The starting design was a 68-residue minibinder that laid three strands and a helix against its target, the protein component of ribonuclease P from an Acidobacteriota bacterium.

Target: MSSRSATNAAANDPCSPSSEPSQAFPKSRRLLRRADFQRVYDGGTKIVGPFFLLFVRRREEEGPCRIGLTASRKVGKAVIRNRAKRLVREAVRRHWDSTPDNCDCIVHFRARVREATFAAIEQTLLETLRRARATLKEA

Starting design: QNLEAEDIEFLFVKDKDGELYIVGFINGEAMSAEEIESIEEARENLEEYFEDMMEDYEEFLKEEEEEQ

Predicted structure:
């Protein structure tokens, strides 16, 4: 386990069976339409993390989670913002089975994300997804 | 007025806590989102939002070309 791509922190455990190394973040899993962003922002549950907000909204049609990424100017210049997006996409690819089915989500980056390691982003994603699932059970 | 012929859109939304955001899209891709104080203030800053979004879009296009 740890011999495979361990770069310094051998704590990354592939206990999740769903992802392959080449799993992409395909357009079918992306939140792309303006109307869907509107519904998630104004109707969704907002979960606050140190590096991003996670908005989550149950949708009517069944299917896997769709995720959109947005970054504030406070994160930095375009290169920094796009690098943060790449890191979050990688964390999502490793953890699709932690995302809630039948939901649309937005990861809204906060300025501190530019200070985050991949491990910190990954931890924040898992924690906010856990909190999102707990909130969805109350509905 | 800073309207473009390309597919550029801004979306104003309010979340359940009452926080306001402006979200920018270029050609169907979400590029940016900002917390804002008011819609009026955001409208005064549209040119800045647009300029930042164009930088994001240029970087987005470079990454897509590198991925093929």
């Amino acid at each position: 386990m740890s011999s495979r791509s361990a770069t310094n922190a051998a704590a990354n455990d592939p206990c999740s069976p769903s992802s392959e190394p080449s799993q992409a973040f395909p357009k079918s899993r992306r939140l792309l339409r303006r109307a869907d962003f509107q519904r998630v922002y104004d109707g969704g549950t907002k979960i606050v993390g140190p590096f991003f907000l996670l908005f989550v909204r149950r949708r009517e049609e069944e299917g896997p989670c769709r995720i959109g990424l947005t970054a504030s100017r406070k994160v930095g210049k375009a290169v920094i913002r796009n690098r943060a997006k790449r890191l979050v996409r990688e964390a999502v690819r490793r953890h699709w089975d932690s995302t809630p089915d039948n939901c649309d989500c937005i990861v809204h980056f906060r300025a501190r994300v530019r200070e985050a390691t991949f491990a910190a982003i990954e931890q924040t994603l898992l924690e906010t997804l856990r909190r999102a699932r707990a909130t969805l059970k109350e509905a | 007025q800073n309207l473009e012929a390309e597919d550029i859109e801004f979306l104003f939304v309010k979340d359940k806590d009452g926080e306001l955001y402006i979200v920018g899209f270029i050609n169907g891709e979400a590029m940016s989102a900002e917390e804002i104080e008011s819609i009026e203030e955001a409208r005064e800053n549209l040119e800045e939002y647009f300029e930042d979004m164009m930088e994001d879009y240029e970087e987005f296009l470079k990454e897509e070309e590198e991925e093929q």

The binder's strands covered target F37 and Y41, and the third strand made a backbone hydrogen bond with target A71. Acidic residues along the binder's helix formed salt bridges with target R73, R81 and R86. None of these binders was made or tested, and all structures and outcomes were computed.

## Design 1: K16S/A33S/D56E

Binder loop residue K16 grazed the target, A33 in the third strand rested on target T70, and helical D56 paired with target R81. Placed in the starting design, K16S/A33S/D56E seemed unfavorable to predicted binding. S33 added hydrogen bonds to target T70 and H108, and E56 reached target K85. These gains did not explain the decline, and no single substitution could be blamed.

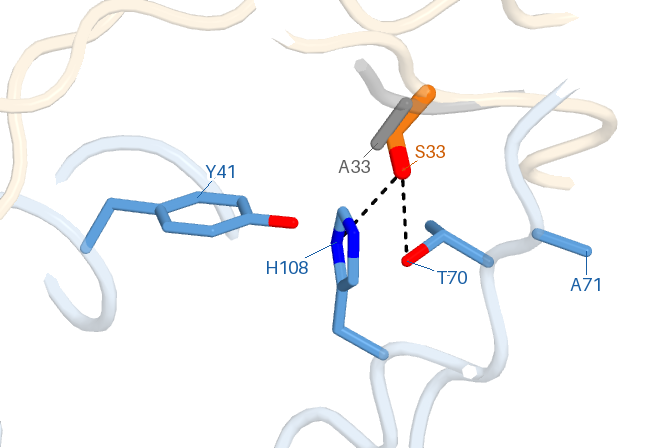
A33S beside target Y41, T70, A71 and H108, with the old side chain gray, the new one orange and target residues blue. Each close-up shows one of several predicted models, with close polar atoms joined by dashes; only those that persist from model to model count as bonds in the text.

## Design 2: E9D/K14V/A33D

Binder A33 changed again, along with first-strand E9 and K14, which only brushed the target. Under E9D/K14V/A33D, interaction was predicted to be strongly disfavored. No reliable bound arrangement emerged. Burying a charge where the two backbones met may have been costly, though A33D was not tried alone.

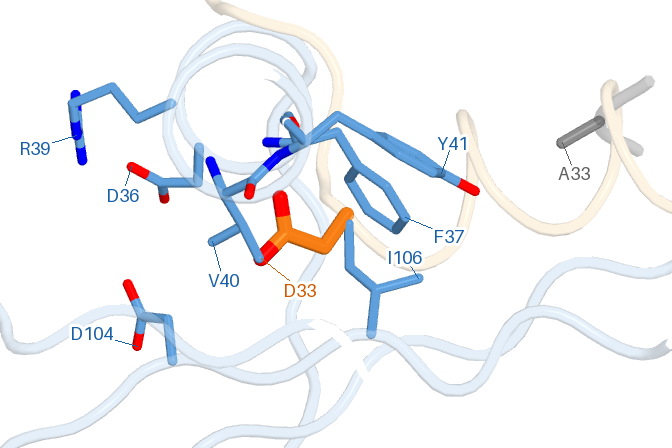
A33D laid onto the earlier design's pose, near target F37, V40, Y41 and I106.

## Design 3: D56E

D56E alone lengthened the binder acid that touched target A78 and R81. Its predicted binding resembled that of the starting design, which was retained. E56 kept the salt bridge to target R81 and added one to K85. Either acid apparently served, pointing to K16S or A33S as the likelier liability in design 1.

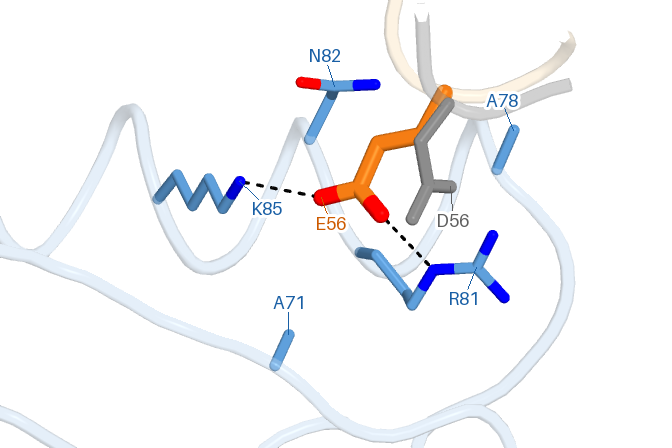
D56E with target A78, R81, N82 and K85.

## Design 4: V23W

Binder V23, in the second strand, lay against target Y41. In the starting design, V23W appeared highly unfavorable to modelled binding. The variant could not be placed with confidence, probably because tryptophan was too large for the space between sheet and target.

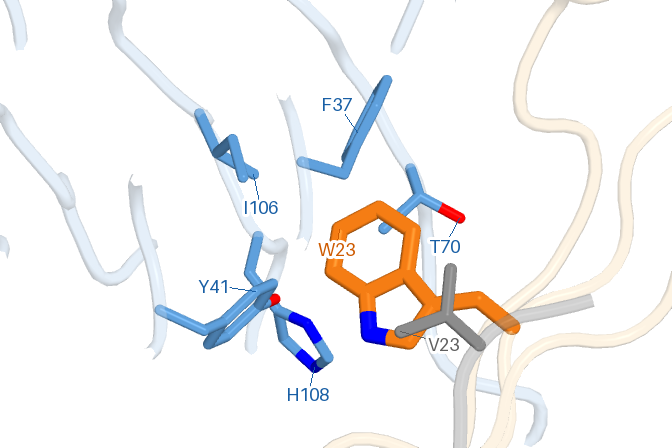
V23W among target F37, Y41, T70 and H108.

## Design 5: E59Y

On the binder's helix, E59 touched target N82 without forming a salt bridge. Under E59Y, interaction was predicted to be strongly favored, and this became the best design so far. Y59 kept that contact and spread onto target A78 and V79, while binder E64 gained a salt bridge to target R30. The ring likely covered a nonpolar patch that glutamate had suited poorly.

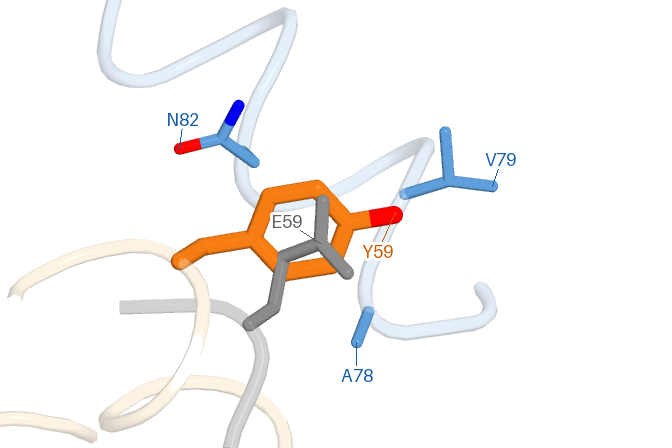
E59Y beside target A78, V79 and N82.

## Design 6: Y21I

Binder Y21, in the second strand, contacted target Y41, F55 and H108. With Y21I, computed binding was similar to that of the best design so far, so tyrosine stayed. I21 held only target Y41, suggesting that the other ring contacts were dispensable or offset by new packing of binder K16 against target G44.

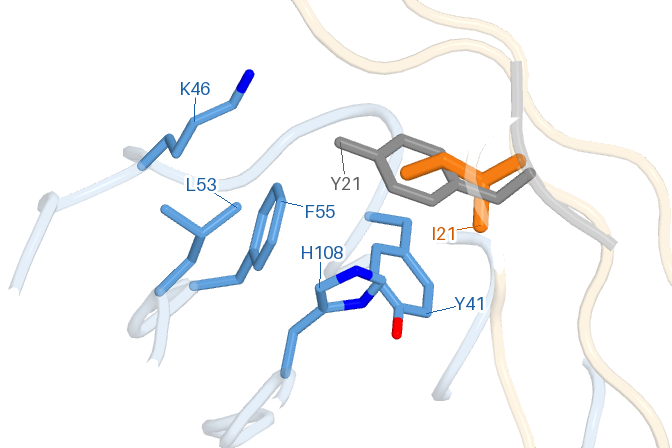
Y21I with target Y41, F55 and H108.

## Design 7: G28P

Binder G28 sat in the loop before the third strand, just within reach of target L32. Added to the best design so far, G28P looked very damaging to predicted binding. No dependable complex was obtained. Proline cannot adopt many backbone angles open to glycine, so it may have distorted the turn.

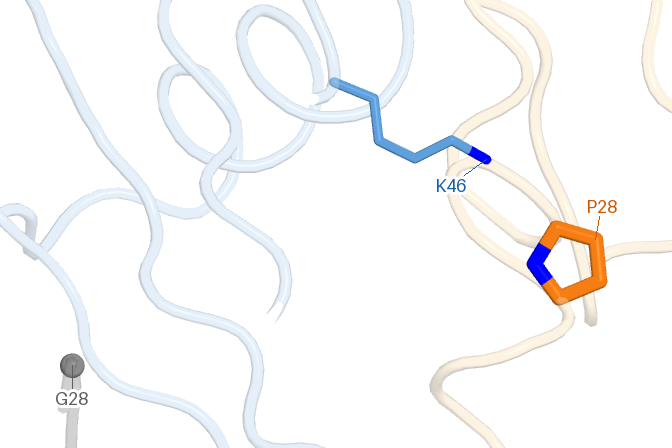
G28P laid onto the earlier design's pose, with target K46.

## Design 8: D56K

D56K reversed the charge of the binder residue paired with target R81. Under this substitution, interaction was expected to be heavily disfavored. The binder found no convincing placement, plausibly because lysine replaced attraction with repulsion near target R81 and K85.

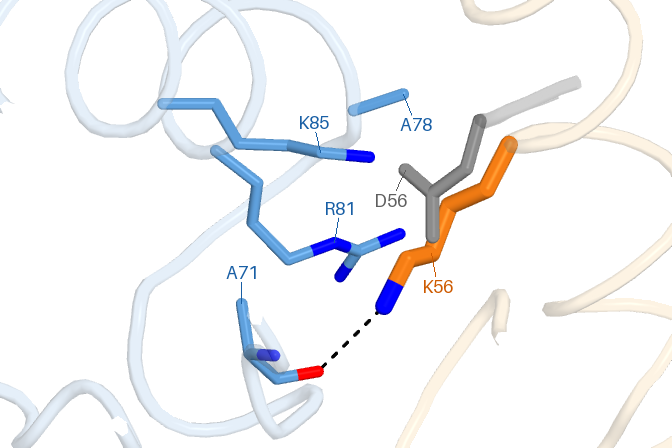
D56K near target A78, R81 and K85.

## Design 9: V13W

In the binder's first strand, V13 nestled against target Q38, Y41 and D42. Predicted binding by the V13W variant fell far behind the best design so far. Its position on the target was uncertain. As at binder position 23, a site that fitted valine probably lacked room for tryptophan.

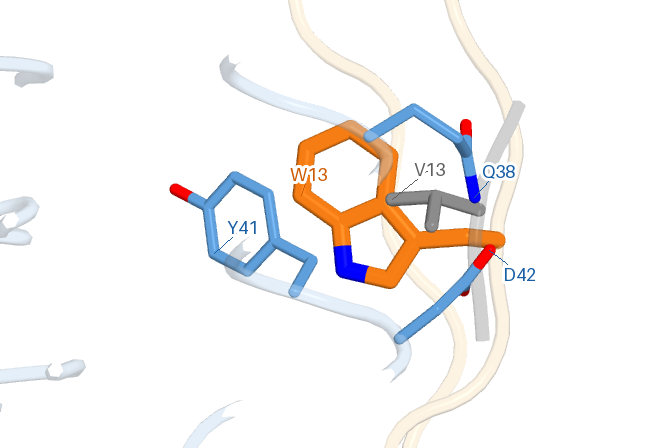
V13W beside target Q38, Y41 and D42.

## Design 10: E29Q/D52Y/D56Q

Three binder acids became neutral: E29 lightly touched target K27 and L32, D52 lay against target R73, and D56 paired with target R81. Together, the substitutions seemed very unfavorable to computed binding. Y52 contacted target S72, R73 and R81, but Q56 offered R81 only a hydrogen bond, and the third strand lost hydrogen bonds to target A71 and K85. Lost charge, added bulk or both could have been responsible.

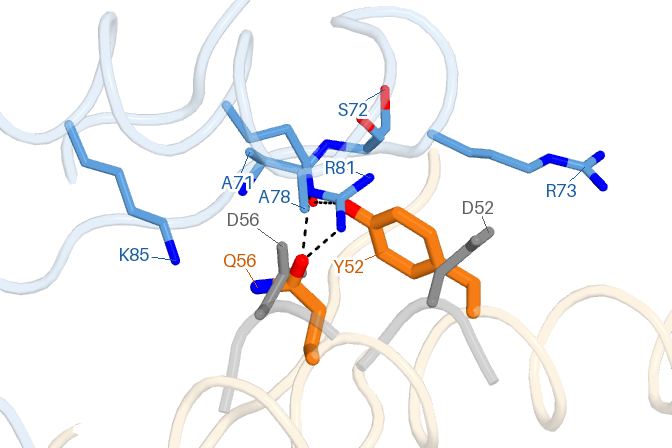
D52Y and D56Q with target A71, S72, R73 and R81.

## Design 11: S32T

Binder S32, in the third strand, skimmed target T70 and A71. Under S32T, interaction was predicted to be essentially unaffected, and the substitution was not kept. T32 made the same faint contacts, so its extra methyl group apparently reached nothing useful.

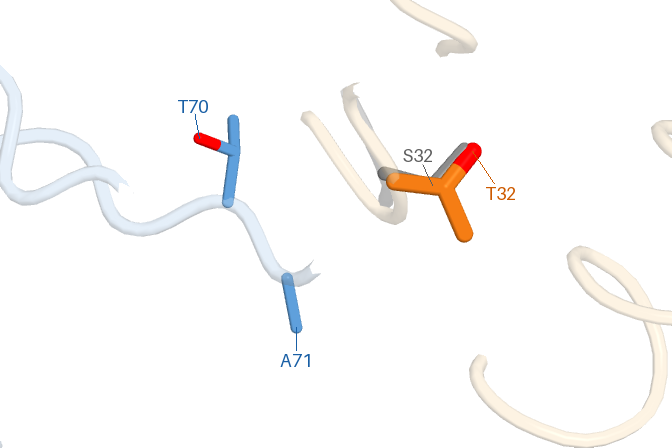
S32T beside target T70 and A71.

## Design 12: E48A

On the binder's helix, E48 formed a salt bridge with target R73. Modelled binding by the E48A variant roughly matched the best design so far, which remained unchanged. That bridge disappeared, as did the one from binder E34 to the same arginine. Such pairs may contribute little when water competes for the charges.

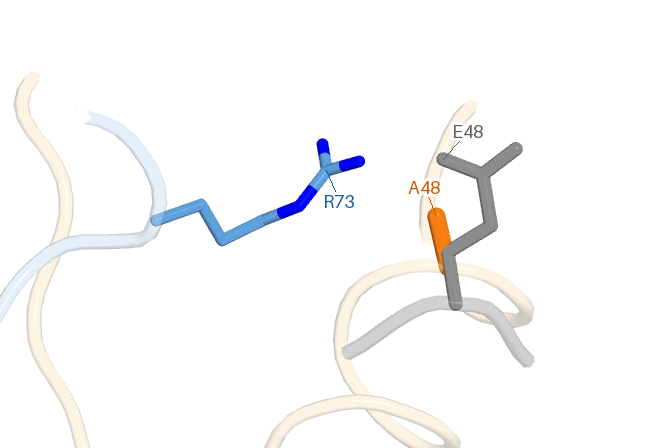
E48A next to target R73.

## Design 13: F10Y/F25L/Y59Q

Binder F10 grazed target R34, second-strand F25 lay on target R34 and F37, and Y59 covered target A78, V79 and N82. In the best design so far, F10Y/F25L/Y59Q appeared sharply detrimental to predicted binding. Y10 stayed peripheral, while L25 and Q59 scarcely reached the target. Lost aromatic packing was the likely cause, though each ring's share was unresolved.

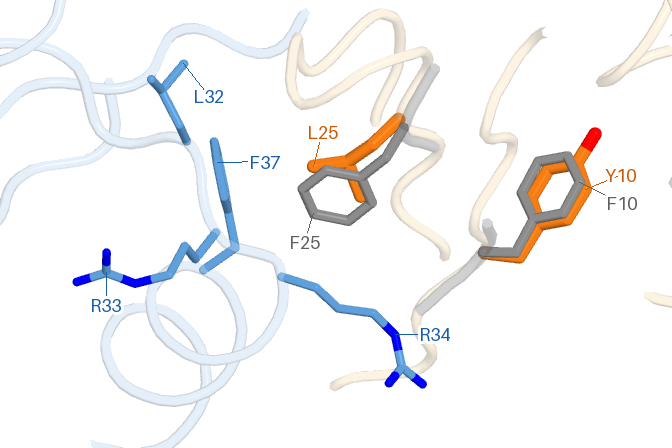
F25L and F10Y with target L32, R34 and F37.

## Design 14: S32I

S32I put a larger, nonpolar side chain where the binder's serine had skimmed target T70 and A71. With it, interaction was predicted to be favored, and S32I joined E59Y in the best design so far. I32 pressed against target R73. Isoleucine probably reached the hydrocarbon stem of that arginine, which serine and threonine had not.

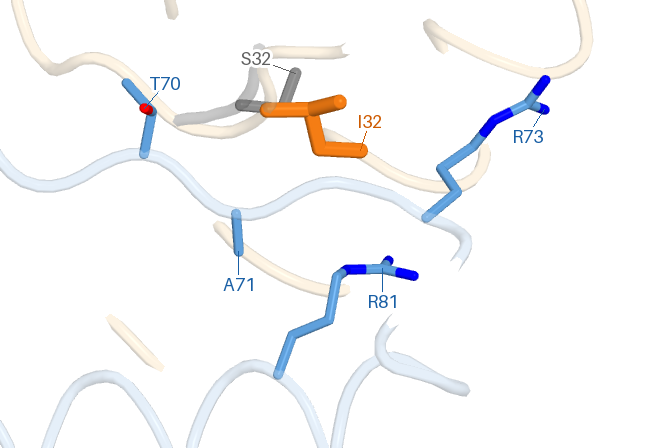
S32I among target T70, A71, R73 and R81.

## Design 15: K14A/Y49L/F50A

Binder K14 brushed target Y41 and D42; on the helix, Y49 leaned on target R73 and F50 had no lasting target contact. Predicted binding by K14A/Y49L/F50A surpassed the best design so far, and all three substitutions were carried forward. L49 still touched target R73, and binder I32 and E35 gained contacts with target R81 and H108, respectively, while other contacts around R73 were lost. The binder may have settled differently, but the contacts gave no clear explanation.

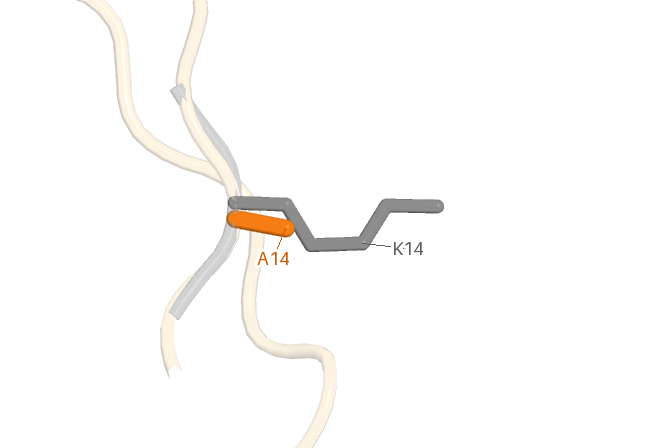
K14A, with no target residue close enough to draw.

## Design 16: F25L/I32D/Y59M

Binder F25 touched target R34 and F37, I32 touched target R73 and R81, and Y59 covered the patch around target V79. In the best design so far, F25L/I32D/Y59M seemed highly unfavorable to modelled binding. L25 lost target F37 and M59 lost target N82, while D32 traded its packing for a salt bridge with target K85. The new charge pair apparently could not repay the combined losses.

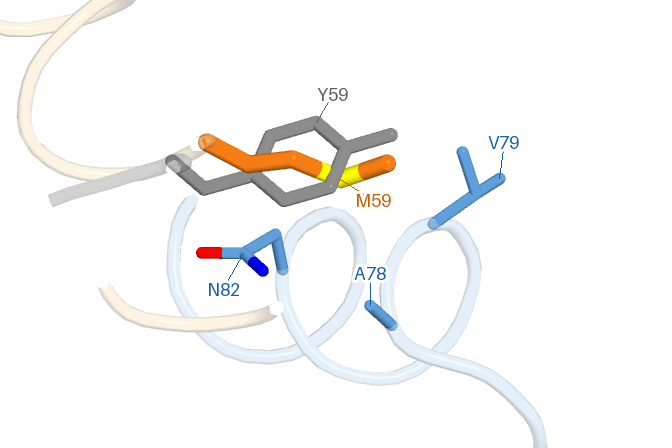
Y59M beside target A78, V79 and N82.

## Design 17: E9R/L11A/E63G

In the binder's first strand, E9 grazed target R34 and L11 contacted target R34, F37 and Q38; helical E63 engaged target N82, R86 and R89. Under E9R/L11A/E63G, interaction was predicted to be disfavored. R9 brought positive charge close to target R34, A11 no longer reached target F37, and G63 made no lasting contact. Any of these could have contributed.

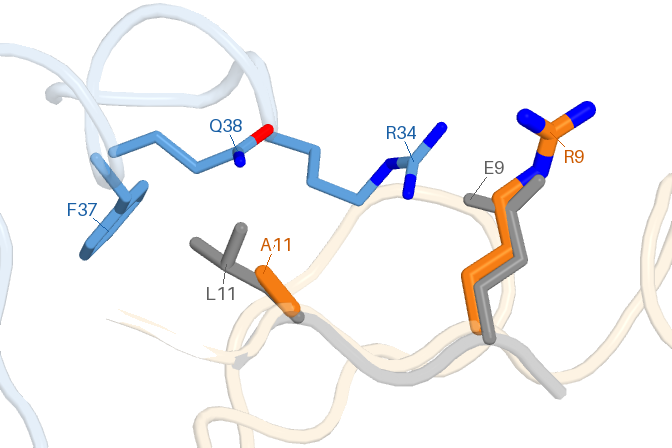
L11A and E9R with target R34, F37 and Q38.

## The final design and what the target wants

The best design overall carried K14A/S32I/Y49L/F50A/E59Y. Its predicted binding was far better than that of the starting design, and its interface was modelled with confidence.

Final design: QNLEAEDIEFLFVADKDGELYIVGFINGEAMIAEEIESIEEARENLEELAEDMMEDYEYFLKEEEEEQ

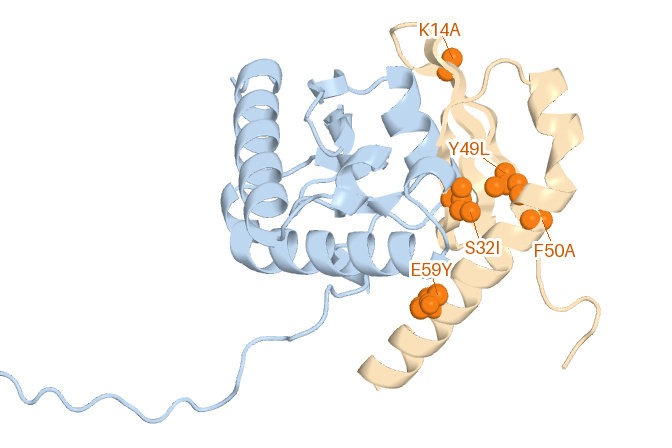
The final complex, with the target pale blue, the binder pale orange and side chains that differ from the start as orange spheres.

The predictions favored nonpolar packing supported by acidic side chains facing this basic target. The clearest gains came from tyrosine at binder position 59, over target A78, V79 and N82, and isoleucine at binder position 32, against target R73. Binder position 56 suited an acid of either length opposite target R81, and positions 13 and 23 suited compact valines beside target Y41. Keeping binder L11, F25, A33 and E63 also looked preferable, although that evidence came only from combined substitutions. Binder positions 21 and 48 tolerated smaller side chains.

The predictions argued against tryptophan at binder position 13 or 23, proline at 28, lysine at 56, and removing the rings at 25 and 59 together. Extra hydrogen bonds or salt bridges did not reliably improve computed binding.